The starting design is a nanobody of 118 residues that sits against a DUF982 domain-containing protein from the Rhizobium/Agrobacterium group, making most of its contacts through CDR2. All structures and binding outcomes described here are computed, and none comes from an assay.

Target sequence: MPFQSRYRPLVDSSWGNWDKPINLRLGRSSTHVVHSPQEALKLMSSEWPGERGDSYHQARRACLAFLKRQASPAQVRRAFLVAAAETGLLH

Starting binder: QVQLVETGGGLVQAGGSLRLSCATSGFTFSNKPMGWYRQAPGKERELVASILSKRYIEYADSVKGRFTISRDNAKNTISLEMNSLKPDDTAVYYCNIVHWNPSMIKNWGQGTQVTVSS

Co-folded model of the target and the binder:
Amino acid sequence: MPFQSRYRPLVDSSWGNWDKPINLRLGRSSTHVVHSPQEALKLMSSEWPGERGDSYHQARRACLAFLKRQASPAQVRRAFLVAAAETGLLH
Amino acid sequence: QVQLVETGGGLVQAGGSLRLSCATSGFTFSNKPMGWYRQAPGKERELVASILSKRYIEYADSVKGRFTISRDNAKNTISLEMNSLKPDDTAVYYCNIVHWNPSMIKNWGQGTQVTVSS
Repeated sequence: MPFQSRYRPLVDSSWGNWDKPINLRLGRSSTHVVHSPQEALKLMSSEWPGERGDSYHQARRACLAFLKRQASPAQVRRAFLVAAAETGLLH
Repeated sequence: QVQLVETGGGLVQAGGSLRLSCATSGFTFSNKPMGWYRQAPGKERELVASILSKRYIEYADSVKGRFTISRDNAKNTISLEMNSLKPDDTAVYYCNIVHWNPSMIKNWGQGTQVTVSS
């Protein structure tokens, strides 16, 4: 988690990680561990396999709302898990 | 046309068990995140159990350890095994998809009443 040490906003401790990280399988036996809404957004922007349908867009909106402090990490987690499940990434 | 049919509710004594079943049709069931919701009188509908994949099963804290959700993709069904029932579990139980904003979910079934007497 090297980028975590360089990014420390002056905001409360609810900024970051979910208590239970999410394990995704992205293609060729590649497993990615996602700890936070920020990591989810990065993965969705650069590495998302498959179609970017309604659940993808809702999860992306939730991540962006979190960055604006308009959604909780738990709300993002639910939206992200739904998108990942519908895309077949939760093995 | 989407249909969700909940069965298995009834009246039980506190400490008892029930098994709910949800038959689905009219949509592609595979890969759909599914869950059980409940709604007690005067309260909002709440998600109590969800099965997002074989490895991602989640429960509300109030039912953890007592309820077990399961899925049968061949029969397009989900089930909820409820043990150690408490009066606070009294509600109408519904199955549906899991969505980040439950108020946007459509196509609710009739639900199945669970009543737990003390």

Residues are numbered sequentially along each chain, not by an antibody scheme. In the binder's CDR2, Leu52 rests on target Leu81 and Ser53 on target Leu90. Arg55 lies against target His91 and hydrogen-bonds to its backbone, while Tyr56 and Glu58 extend this patch. Pro33 in CDR1 meets target Glu86, and Trp100 in CDR3 lies on target Gln58 and Ala79. Each round makes substitutions in the working design, the best binder so far, and is compared with it.

Round 1 combines Tyr56Ser and Glu58Arg. Tyr56 touches target Ile22, Leu81 and Leu90 and hydrogen-bonds to the Asn23 backbone, while Glu58 forms a salt bridge with target Arg77. Predicted binding goes down, and the starting design stays. The variant has no reliable placement. Losing the ring and setting a positive charge near Arg77 could both contribute.

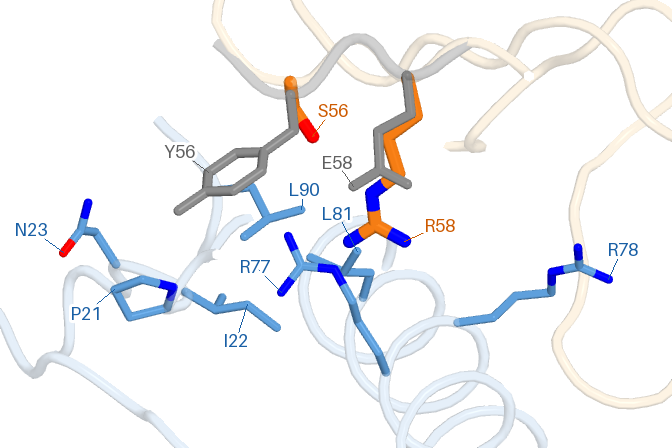
Tyr56Ser and Glu58Arg on the earlier pose, with old side chains gray, new ones orange and target residues, including Ile22, Arg77 and Leu81, blue. These views use one predicted model apiece and draw its polar contacts as dashes; some don't hold up in repeat predictions, and the text doesn't count them.

Round 2 pairs Ser53Thr, at the contact with target Leu90, with Glu58Leu, at the salt bridge. The predicted effect on affinity is beneficial, and both are carried forward. The binder shifts, bringing Thr53 onto target Ala85 and Leu58 to the edge of target Leu81. Its His99 and Trp100 gain hydrogen bonds to target Gln58, and Trp100 reaches Ala62, while Tyr56 leaves Ile22, Asn23 and Leu81. A better seat for CDR3 may outweigh these losses, but neither substitution can be credited alone.

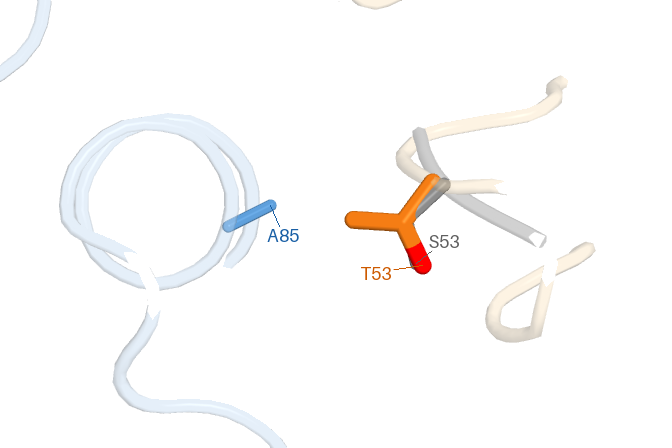
Ser53Thr beside target Ala85, with the old binder laid onto the new pose.

Round 3 makes Met104Leu and Ile105Leu at CDR3 positions with no persistent target contact. Binding is likely to be comparable, and the pair is not kept. The leucines also stay clear of the target, which probably explains the indifference.

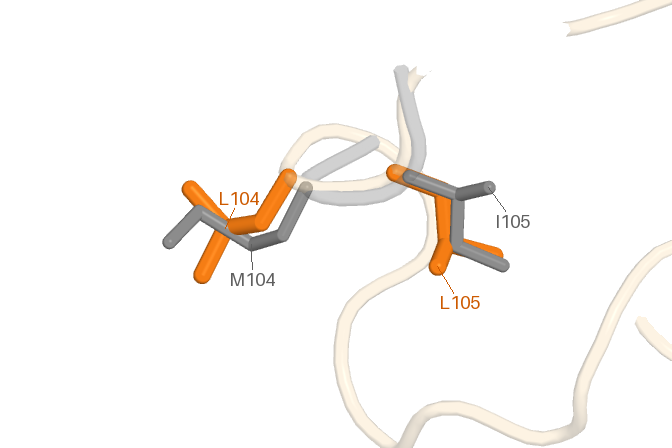
Met104Leu and Ile105Leu, with no target residue close enough to draw.

Round 4 introduces Pro33Asn and Leu52Arg. Pro33 now rests on target Val82, and Leu52 grazes target Leu81 and Val82. Predicted binding falls sharply, so the working design stands. No dependable pose emerges. Arginine may be costly beside these nonpolar residues, although this round cannot separate the two changes.

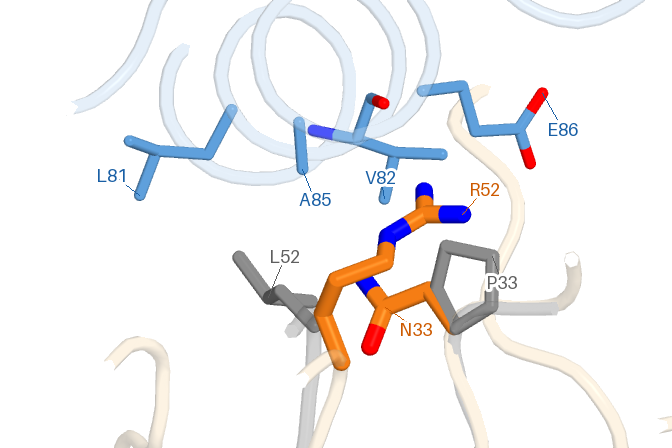
Pro33Asn and Leu52Arg on the earlier pose, near target Leu81, Val82 and Glu86.

Round 5 makes Pro33Asn alone, again at the contact with target Val82. The expected effect on affinity is strongly beneficial, and Asn33 enters the working design. It hydrogen-bonds to target Ser55 and Glu86, which a proline side chain cannot do. The pose shifts again: Leu52 settles on target Ala85 and Glu86, and Leu58 on Leu81, while the Thr53 contact and the hydrogen bonds gained in round 2 lapse. The amide probably anchors this arrangement, and the result points to Arg52 as the liability in round 4.

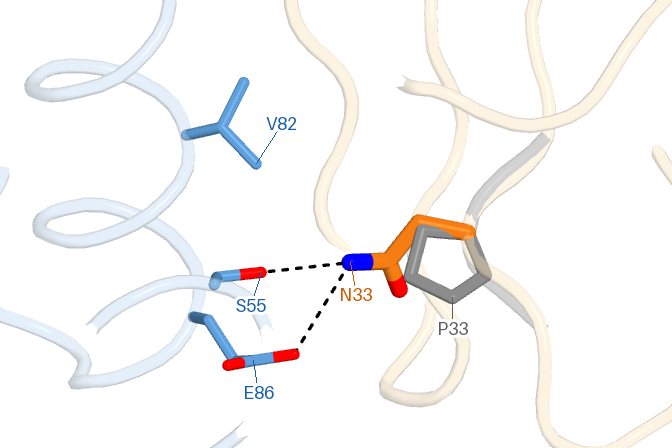
Pro33Asn with target Ser55, Val82 and Glu86, with the old binder laid onto the new pose.

Round 6 tests Tyr56Met, where the ring now covers target Ala85 and Leu90. Binding is likely to be much poorer, and tyrosine stays. The variant cannot be placed with confidence, so contacts offer no explanation, but nonpolar character alone seems insufficient here.

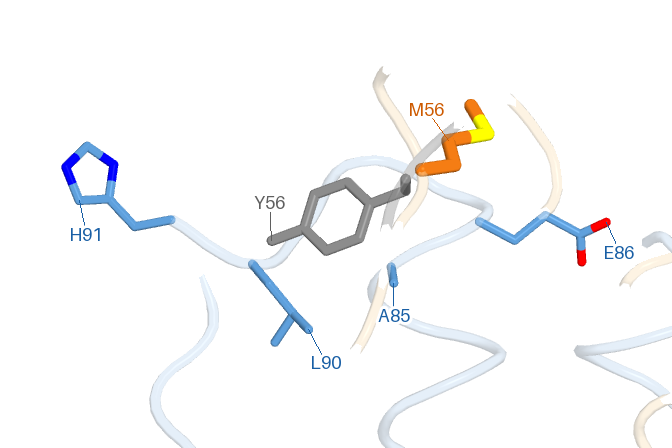
Tyr56Met near target Ala85, Glu86, Leu90 and His91.

Round 7 makes Val98Tyr in CDR3, where valine touches target Val82 and hydrogen-bonds through its backbone to target Gln58. Predicted binding goes up, and Tyr98 is adopted. It lies against both residues, and Trp100 gains contact with target Ala79, although a salt bridge from binder Asp61 to target Lys20 is lost. The ring plausibly covers more of the helical surface than valine does.

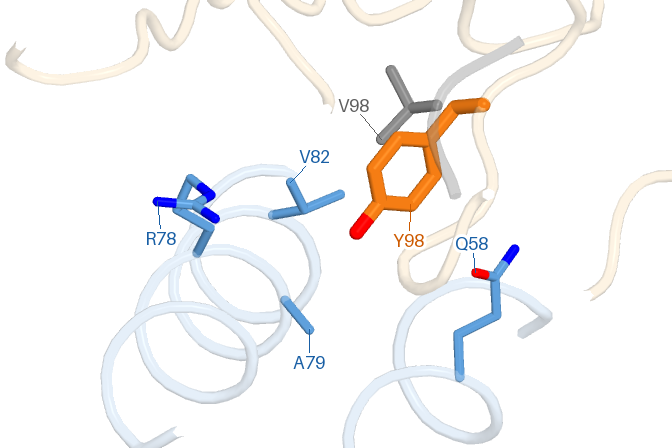
Val98Tyr among target Gln58, Arg78, Ala79 and Val82.

Round 8 replaces this ring, which lies on target Gln58 and Val82, through Tyr98Arg. The predicted effect on affinity is strongly detrimental, and Tyr98 remains. No reliable pose is found. A positive charge near target Arg78, over a partly nonpolar surface, is a plausible cause.

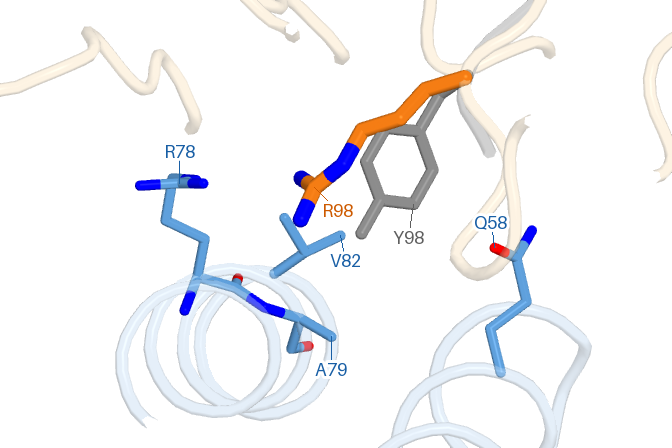
Tyr98Arg on the earlier pose, near target Gln58, Arg78 and Val82.

Round 9 combines Tyr56Gln, at target Ala85 and Leu90, with Tyr98Phe, at target Gln58 and Val82. Binding is likely to be comparable, and neither is kept. Gln56 gives up Leu90 but still touches Ala85 and hydrogen-bonds to its backbone, which may compensate in a way methionine cannot. Phe98 keeps both contacts and adds a backbone hydrogen bond to Gln58, suggesting that the tyrosine hydroxyl is dispensable.

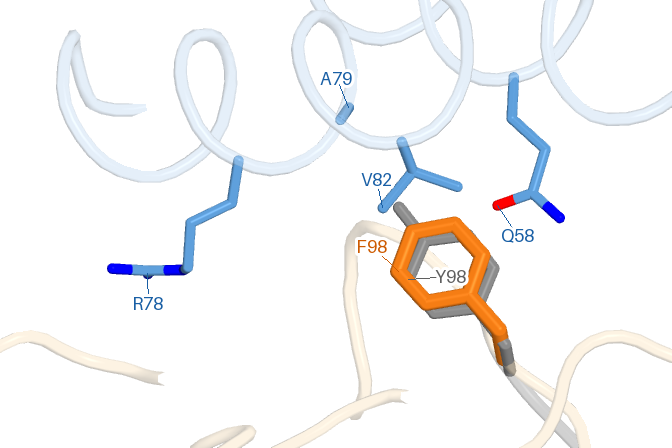
Tyr98Phe among target Gln58, Arg78, Ala79 and Val82.

Round 10 places Tyr56Trp at the same contact with target Ala85 and Leu90. Predicted binding is flat, and Tyr56 is retained. Tryptophan covers the same residues, so its extra area apparently finds nothing more to engage.

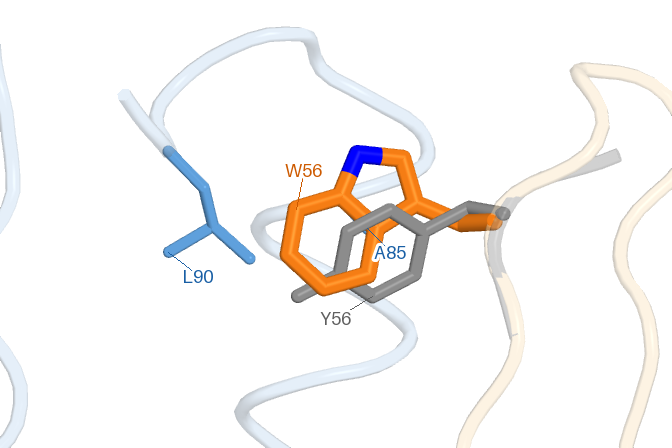
Tyr56Trp beside target Ala85 and Leu90.

Round 11 makes His99Pro, where histidine lies against target Gln58. The expected effect on affinity is strongly detrimental, and His99 stays. Proline only brushes Gln58, and binder Leu52 loses target Ala85 and Glu86. Its constrained backbone may distort CDR3 and unsettle the wider interface.

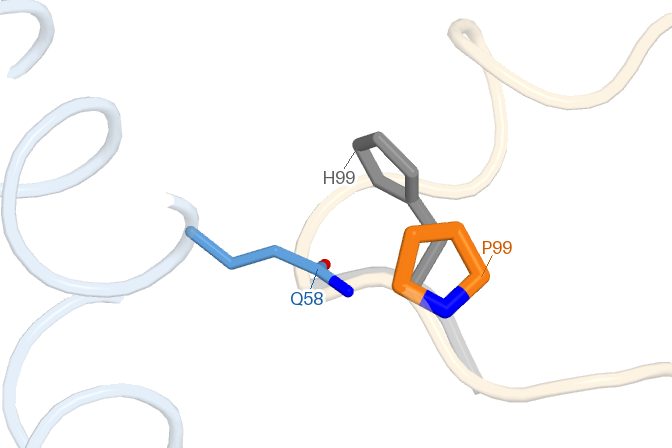
His99Pro beside target Gln58.

Round 12 tests Trp100Gln. Trp100 spans target Gln58, Ala62, Ala65, Ala71, Gln75 and Ala79, with a backbone hydrogen bond to Gln58. Binding is likely to be much poorer, and the substitution is dropped. The binder takes a different pose, with Gln100 on target Val82. The small alanines appear to leave a nonpolar hollow that an indole ring fills and an amide cannot.

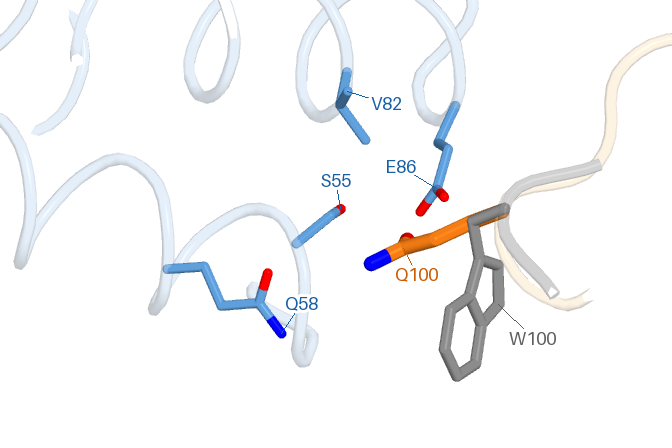
Trp100Gln with target Ser55, Gln58, Val82 and Glu86, with the old binder laid onto the new pose.

Round 13 pairs Leu52Tyr with Asn101Thr. Leu52 contacts target Val82, Ala85 and Glu86, whereas Asn101 just reaches target Gln75. Predicted binding drops steeply, leaving the working design unchanged. Tyr52 keeps only Glu86, Asn33 loses its hydrogen bond to that residue, and Tyr56 moves onto it from Leu90. Thr101 remains marginal, so crowding by Tyr52 is the likelier cause.

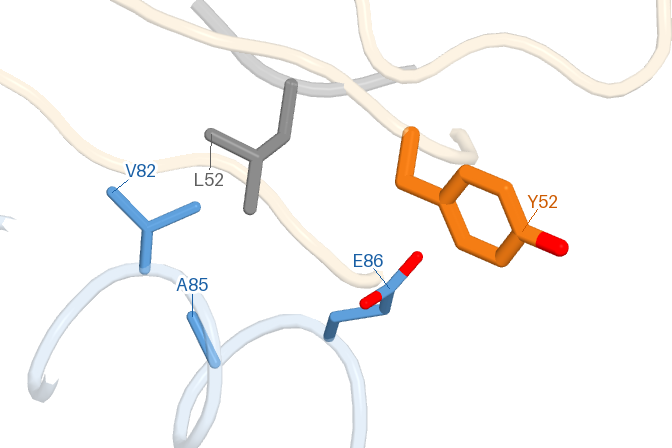
Leu52Tyr beside target Val82, Ala85 and Glu86.

Round 14 combines Tyr56Met and Trp100Gln, replacing the rings on target Ala85 and Leu90 and in the alanine-lined hollow. The predicted effect on affinity is strongly detrimental, and both are discarded. The variant has no dependable pose, consistent with the cost of each substitution alone.

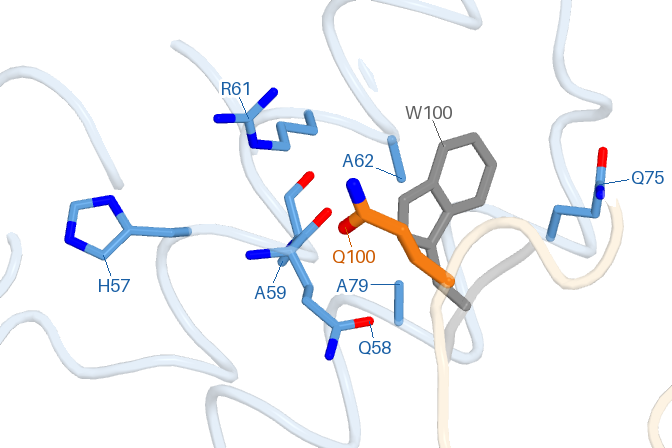
Trp100Gln on the earlier pose, near target Gln58, Ala62, Gln75 and Ala79.

Round 15 makes Leu58Glu, restoring the starting residue where leucine now rests on target Leu81 and Val82. Binding is likely to be much poorer, so Leu58 stays. No pose is assigned with confidence. After the shifts, this position faces nonpolar side chains, which probably suit a carboxylate badly.

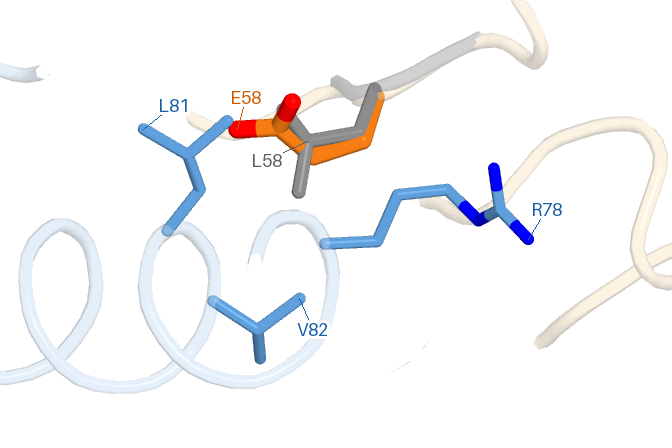
Leu58Glu on the earlier pose, near target Arg78, Leu81 and Val82.

Round 16 introduces Tyr98Leu and His99Leu. Both original rings contact target Gln58, and Tyr98 also touches target Val82. Predicted binding goes down, and the pair is not kept. Leu98 retains Val82 and makes a backbone hydrogen bond to Gln58, but Leu99 scarcely reaches Gln58, and Trp100 loses target Ala79. Branched side chains may cover the glutamine less well than flat rings do.

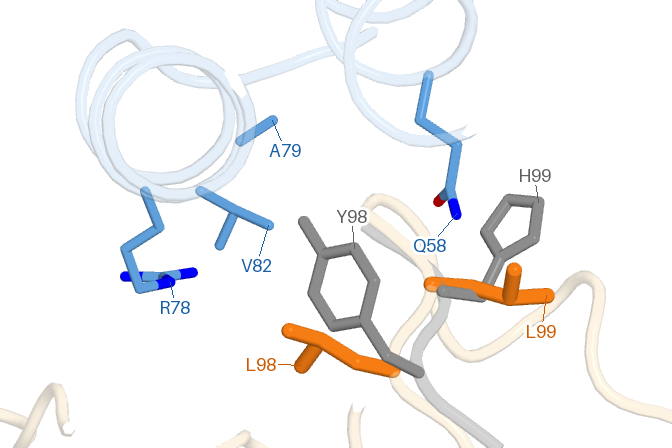
Tyr98Leu and His99Leu near target Gln58, Arg78, Ala79 and Val82.

Round 17 pairs Asn33Gln, at the hydrogen bonds to target Ser55 and Glu86, with Trp100Asn, in the hollow. The expected effect on affinity is strongly detrimental, and neither is adopted. The variant cannot be placed reliably. Losing the indole could account for this, so the effect of the longer amide at position 33 remains unknown.

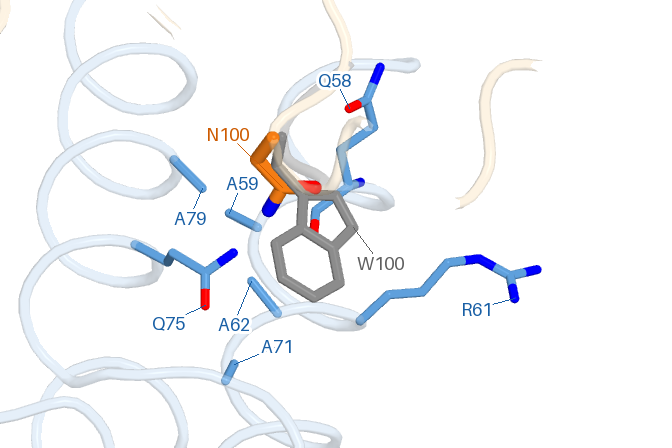
Trp100Asn on the earlier pose, near target Gln58, Ala62, Ala71 and Ala79.

Round 18 makes Ser50Thr and Asn101Val, at positions that only skim target Val82 and Gln75, respectively. Binding is likely to be comparable, and the working design stands. Thr50 remains marginal and Val101 has no lasting contact, suggesting that both positions are peripheral.

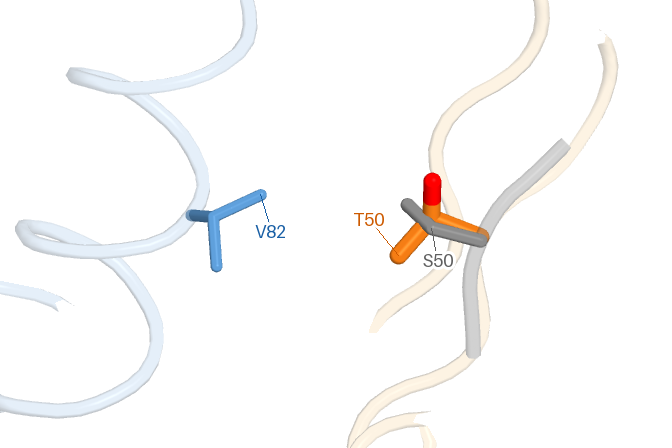
Ser50Thr beside target Val82.

The best design overall is the one from round 7, carrying Pro33Asn, Ser53Thr, Glu58Leu and Val98Tyr. It is predicted to bind far better than the starting design, with a confidently modelled interface.

Final binder: QVQLVETGGGLVQAGGSLRLSCATSGFTFSNKNMGWYRQAPGKERELVASILTKRYILYADSVKGRFTISRDNAKNTISLEMNSLKPDDTAVYYCNIYHWNPSMIKNWGQGTQVTVSS

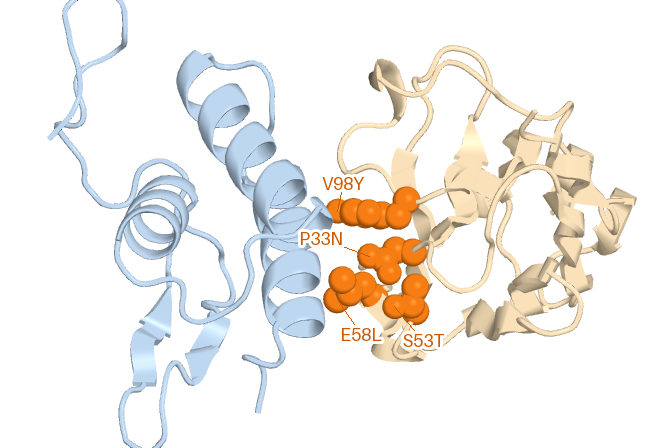
The final complex, with the target pale blue, the binder pale orange and side chains that differ from the start as orange spheres.

Against this target, the predictions favor nonpolar coverage of a largely helical surface, secured by a polar anchor. The anchor is binder Asn33, hydrogen-bonded to target Ser55 and Glu86. In CDR3, they favor tryptophan at 100 for the alanine-lined hollow, an aromatic ring at 98 over target Gln58 and Val82, and histidine at 99. In CDR2, they favor leucines at 52 and 58 along the target stretch from Leu81 to Glu86. Position 56 accepts tyrosine or tryptophan over target Ala85 and Leu90, and possibly a hydrogen-bonding glutamine, while positions 50, 101, 104 and 105 appear tolerant of the modest changes tried. The predictions argue against charge at 52, 58 or 98, methionine at 56, proline at 99, an amide at 100 and probably a bulky ring at 52.